Interviewer: The target is CysA, the bacterial sulfate and thiosulfate import ATP-binding protein.

Target sequence: MTEGAPLLELRGVDVAYPNGRSALAGVDLTIRRGERVVLLGTNGCGKSTLLRVLDALITPTVGEFRFEERRVDVRTAQDRAWQQDFRRRVVLMFQHPEAMLFNPTVREEIAFGLRHLPDPDREVRVRAWADRLRLSGFLDMPPFELSGGEKQRLCLACLLAVEPEVLLLDEPTANLDPRTVGWLLQWLRERSITSVVATHQMAQVPQLGDRIVILSERHRVVYDSLGAGGPPDRDLLVAQGLAHAP

Starting nanobody, numbered sequentially along the chain: QVQLVESGGGLVQPGGSLRLSCAASGFTFGVLNMGWFRQDPGKEREFVAALNAIDGRTAYADSVKGRFTISRDNAKNTLYLQMNNPKPEDTAVYYCARQDFPGRPRSAEEYDYWGQGTQVTVSS

Designer: All structures and outcomes here are computed predictions rather than measurements.

Interviewer: What does D100E+F101A do in CDR3?

Designer: Predicted affinity increases. Glu100 keeps the hydrogen bond that Asp100 makes through its backbone to the target's Arg52. Phe101 has no stable contact, and Ala101 only grazes that arginine, while the binder's Phe27 loses its packing on target Pro18. These contacts don't explain the gain, but the mutant becomes the working design.

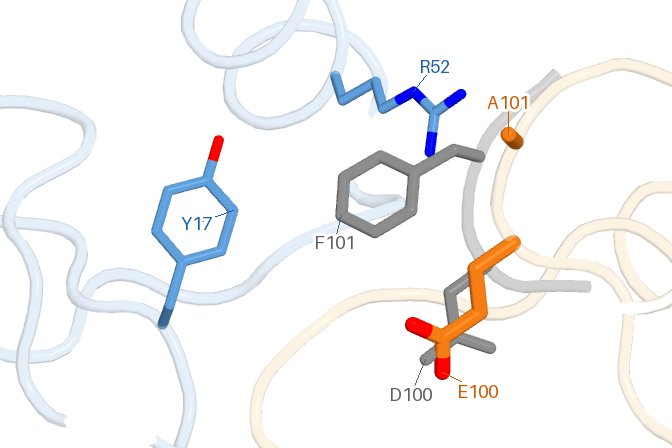
D100E+F101A near target Tyr17 and Arg52, with old side chains gray, new ones orange and target residues blue. Dashes in these pictures mark polar contacts in a single prediction; the text goes by what most predictions agree on, which may be fewer bonds.

Interviewer: And F29H+A50Y+R106M?

Designer: Predicted binding is sharply reduced, with no reliable pose. In CDR1, Phe29 lies against the target's Ala16, Tyr17, Pro18 and Ile58, a largely nonpolar patch that probably suits histidine less. Tyrosine also adds bulk where Ala50 brushes target Phe102, while Arg106 has no lasting contact to lose.

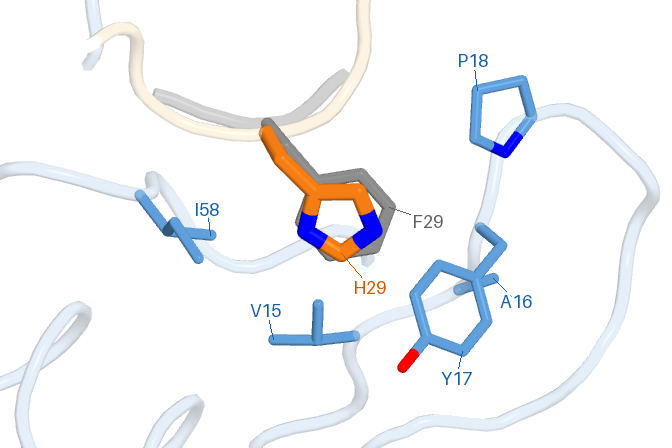
F29H, overlaid on the earlier pose, by target Val15, Ala16, Tyr17, Pro18 and Ile58.

Interviewer: How does N33V+A101F fare?

Designer: Predicted affinity is lower. Val33 still packs against target Phe102 but cannot make Asn33's hydrogen bond to the backbone of target Ala99. Phe101 settles on target Arg52, and the binder's Arg57 gains a bond to the backbone of target Glu109. However, Glu100's bond to Arg52 and the binder's Gly103 backbone bond to Ala99 disappear, and the losses may outweigh the gains.

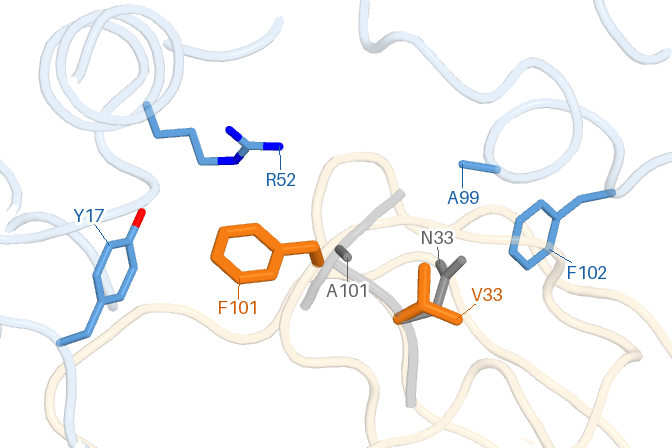
N33V+A101F with target Tyr17, Arg52, Ala99 and Phe102.

Interviewer: What about D55I+R57Y in CDR2?

Designer: Predicted affinity decreases steeply, and the binder cannot be placed with confidence. Asp55 rests on target Phe112. Arg57 packs against the target's Phe102 and Phe112, hydrogen-bonds to its Met100 backbone and forms a salt bridge with its Glu109. Tyrosine cannot supply that charge, a plausible cause, though both positions change together.

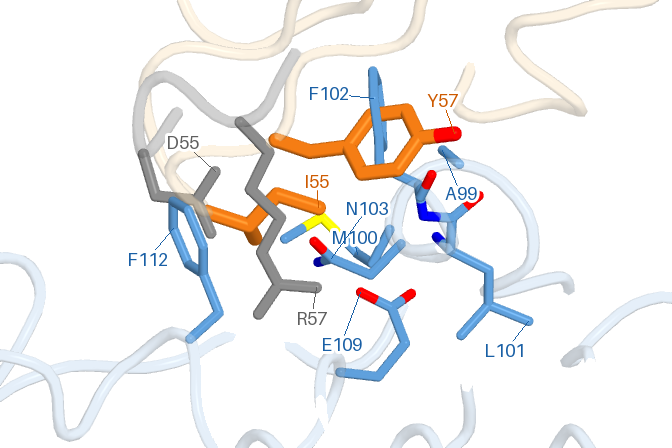
D55I+R57Y, overlaid on the earlier pose, by target Met100, Phe102, Glu109 and Phe112.

Interviewer: What happens with N52S+E100D+R104H?

Designer: Predicted binding is improved, so this becomes the working design. The binder's Asn52 bonds to the target's Ala99 backbone and packs on Met100 and Phe102; the smaller serine keeps only Phe102. Asp100 retains the backbone bond to target Arg52, and His104 just skims target Glu98, where Arg104 packs. The binder's Arg57 shifts its backbone partner from target Met100 to Glu109. The loops may sit more comfortably, but this mutant cannot apportion the credit.

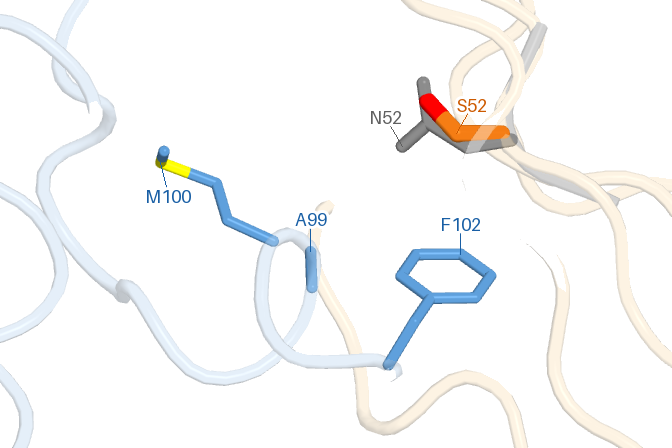
N52S beside target Ala99, Met100 and Phe102.

Interviewer: Next is S52N+A101F+P105Y.

Designer: Predicted affinity is much lower, with no dependable pose. Asn52 and Phe101 both occur in the starting design, so suspicion falls on Tyr105. Pro105 in CDR3 fits against the target's Ala99 and Phe102, and tyrosine may crowd them while removing proline's restraint on the loop.

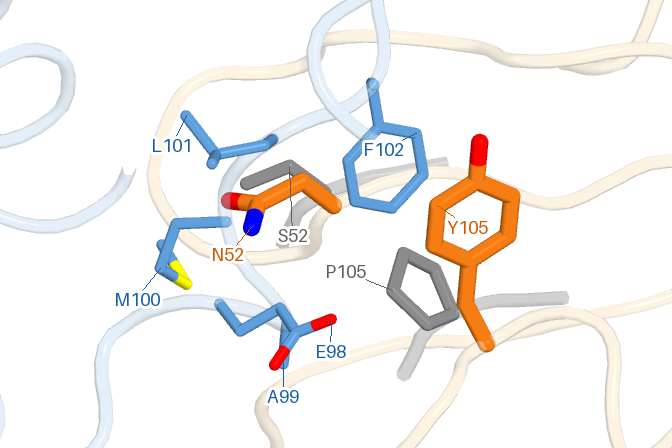
S52N+P105Y with target Glu98, Ala99, Met100 and Phe102.

Interviewer: And N33V+E109D?

Designer: Predicted binding is essentially unchanged, and the working design stays. Val33 again keeps target Phe102 and gives up the Ala99 hydrogen bond, while the binder's Leu32 loses contact with target Arg52. The binder's own residue 109, in CDR3, makes no consistent contact as either acid. The Ala99 bond appears dispensable here.

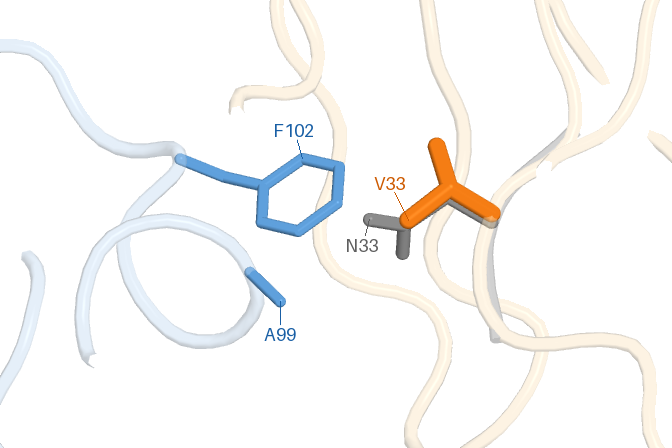
N33V beside target Ala99 and Phe102.

Interviewer: What comes of S52L+P105D?

Designer: Predicted binding is greatly reduced, and no convincing pose emerges. Both Ser52 and Pro105 touch target Phe102. Leucine may be too large there, and aspartate would put a charge against a nonpolar surface.

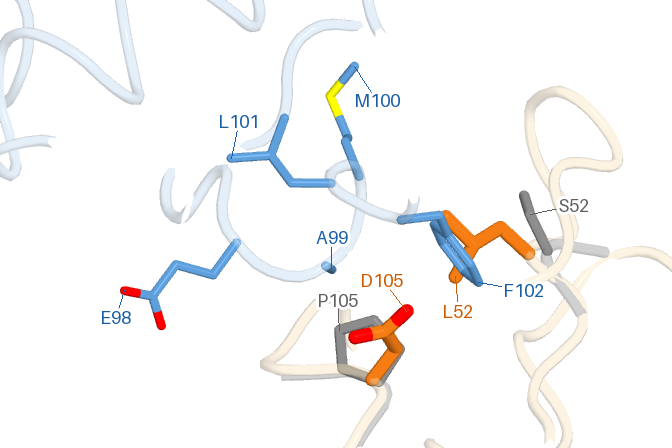
S52L+P105D, overlaid on the earlier pose, by target Ala99, Met100 and Phe102.

Interviewer: How about N33V+H104R+E109D?

Designer: Predicted affinity decreases. The contacts change as in N33V+E109D, except that Arg104 packs on target Glu98, which histidine scarcely reaches. Since H104R is the only difference between those mutants, histidine seems preferable here. The contacts don't say why, as arginine beside glutamate looks attractive.

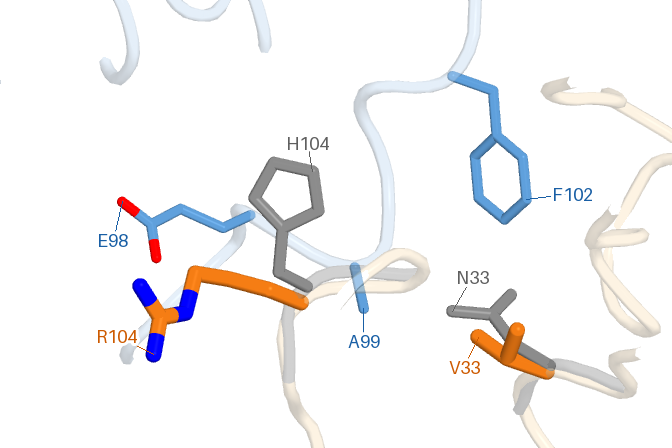
N33V+H104R with target Glu98, Ala99 and Phe102.

Interviewer: What does N33V+S52I+I54W give?

Designer: Far lower predicted affinity, and no trustworthy pose. Val33 is tolerated in an earlier mutant, which points toward CDR2. Ile54 nestles among the target's Leu57, Arg87 and Phe94, where tryptophan may not fit, and isoleucine adds branched bulk where Ser52 meets target Phe102.

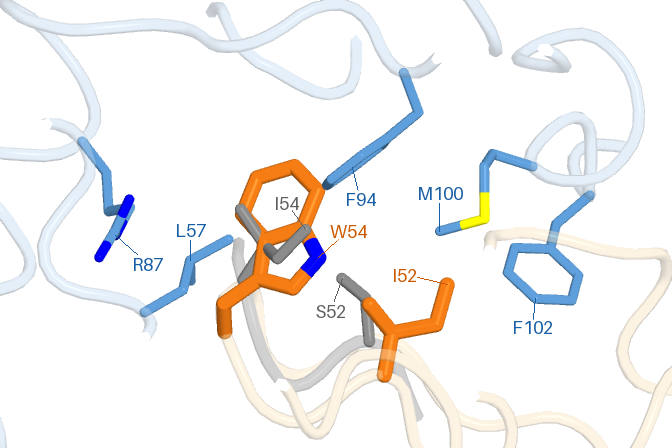
S52I+I54W with target Leu57, Arg87, Phe94 and Phe102.

Interviewer: And N33T+S52D+P105Y?

Designer: Predicted binding is severely reduced, leaving the pose uncertain. All three original residues touch target Phe102, and Asn33 and Pro105 also reach Ala99. A charge at 52 or a large ring at 105 could disrupt that cluster; threonine's share is unknown.

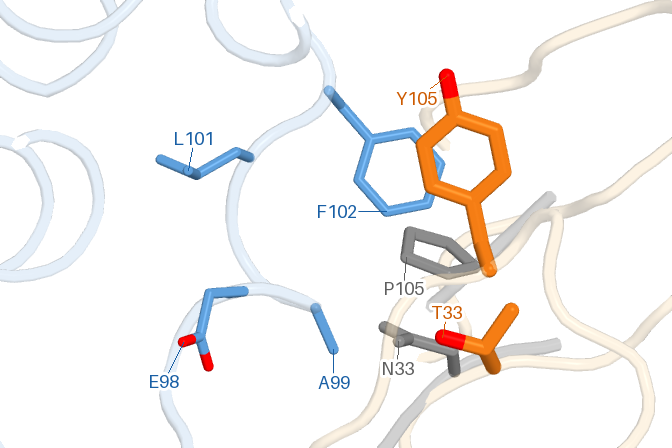
N33T+P105Y with target Glu98, Ala99, Leu101 and Phe102.

Interviewer: What is the result of G56F+R57D+A59S?

Designer: Predicted affinity decreases heavily, without a credible pose. Aspartate replaces Arg57's salt bridge partner with a charge that should repel target Glu109. Phenylalanine also adds a ring where Gly56 skirts target Phe112, and serine makes Ala59's contact with target Phe102 more polar. Any of these could contribute.

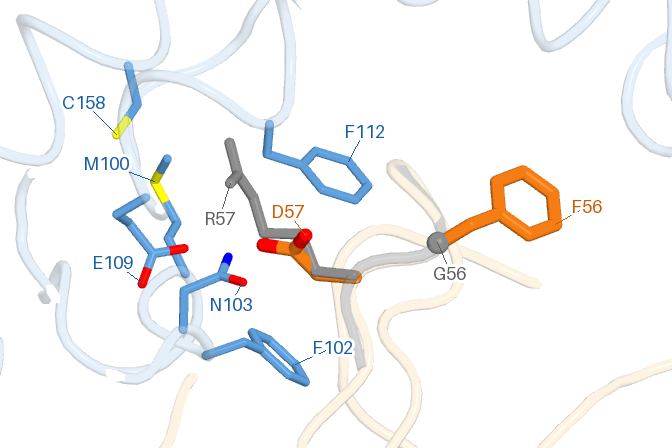
G56F+R57D, overlaid on the earlier pose, by target Phe102, Glu109 and Phe112.

Interviewer: How does G30N+P105F do?

Designer: Predicted affinity is markedly lower, and the binder finds no clear placement. Gly30 in CDR1 hydrogen-bonds through its backbone to target Arg52, and a side chain might hinder that approach. Phe105 is nonpolar but, like tyrosine, may be too big beside the target's Ala99 and Phe102.

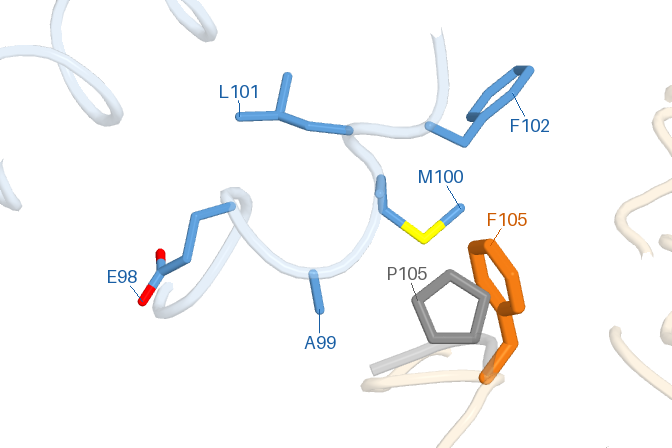
P105F beside target Glu98, Ala99, Leu101 and Phe102.

Interviewer: Then L51I+I54T+R57L?

Designer: Predicted binding is strongly reduced, again with no reliable pose. Leu51 has only a glancing contact with target Phe102, so the other mutations are likelier causes. Threonine offers less nonpolar surface than Ile54 to the target's Leu57 and Phe94, and leucine cannot make Arg57's salt bridge or hydrogen bond with target Glu109.

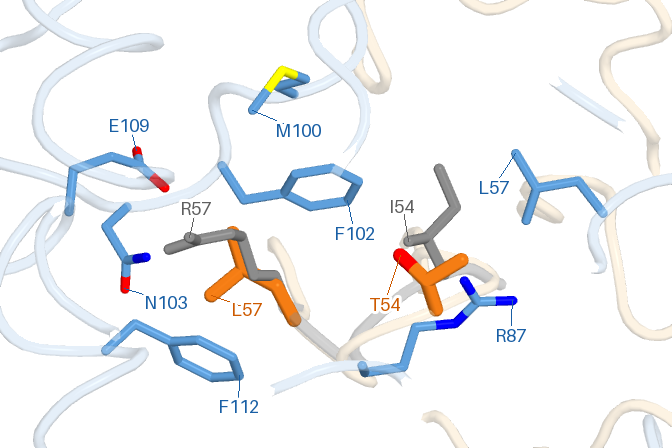
I54T+R57L, overlaid on the earlier pose, by target Leu57, Arg87, Phe94, Phe102 and Glu109.

Interviewer: What about G30L+L32N+H104D?

Designer: Predicted affinity decreases drastically, and the pose is unresolved. Leucine may obstruct Gly30's backbone bond to target Arg52, while asparagine is a polar substitute for Leu32's packing on the target's Arg52 and Phe94. Asp104 would also bring a negative charge near target Glu98.

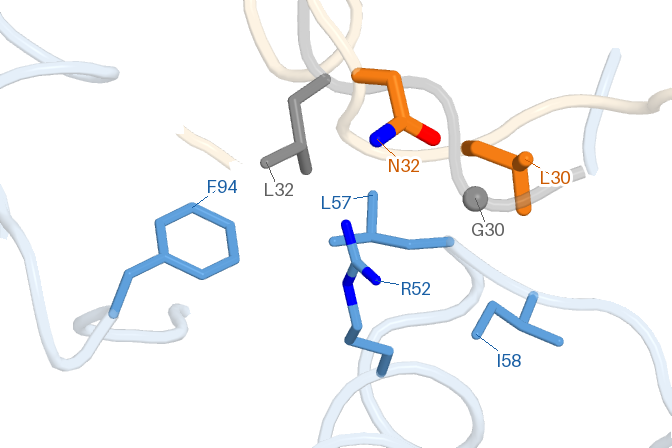
G30L+L32N, overlaid on the earlier pose, by target Arg52, Leu57, Ile58 and Phe94.

Interviewer: And N33V+A101F+E109D?

Designer: Predicted affinity is higher, and this becomes the working design. Val33 holds target Phe102 without the Ala99 bond, and Asp109 stays off the target. Phe101 lightly touches target Arg52, which Ala101 does not, and the binder's Phe29 now packs on that arginine too. As N33V+E109D alone is neutral, A101F seems to make the difference, perhaps by helping enclose Arg52. That depends on context, since N33V+A101F lowers predicted affinity in an earlier background.

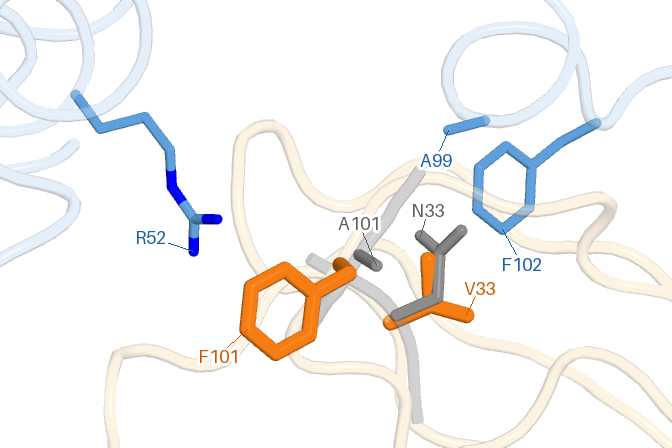
N33V+A101F with target Arg52, Ala99 and Phe102.

Interviewer: Which design is best overall?

Designer: That last one. It differs from the start by N33V+N52S+R104H+E109D, with positions 100 and 101 back to their original residues. Its predicted affinity is much higher than the start's, and confidence in the modelled interface is moderate.

Final sequence: QVQLVESGGGLVQPGGSLRLSCAASGFTFGVLVMGWFRQDPGKEREFVAALSAIDGRTAYADSVKGRFTISRDNAKNTLYLQMNNPKPEDTAVYYCARQDFPGHPRSADEYDYWGQGTQVTVSS

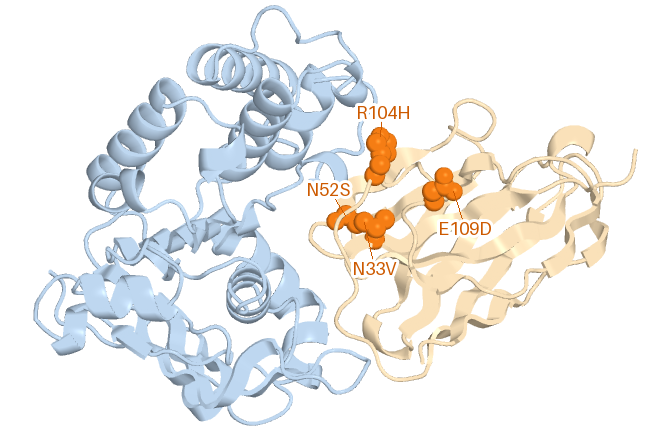
The final complex, with the target pale blue, the binder pale orange and side chains that differ from the start as orange spheres.

Interviewer: So what does this target want from a binder?

Designer: The predictions favor compact side chains around the target's Phe102: Val33, Ala50, Ser52, Ala59 and Pro105. They favor a long, positive Arg57, lying against the target's Phe102 and Phe112 and pairing with its Glu109. Nonpolar packing carries much of the rest, with Phe27 and Phe29 on the target's Tyr17 and Pro18, and Leu32, Ile54 and Pro102 on its Phe94. The backbones of Gly30 and Asp100 hold the target's Arg52, and histidine is preferred to arginine at binder position 104.

On the binder, they argue against replacing Arg57, Pro105 or Gly30, putting bulk or charge at 52, resizing Ile54, or making 29 and 32 polar. Those warnings all come from combined mutations, so each single position's share remains an inference.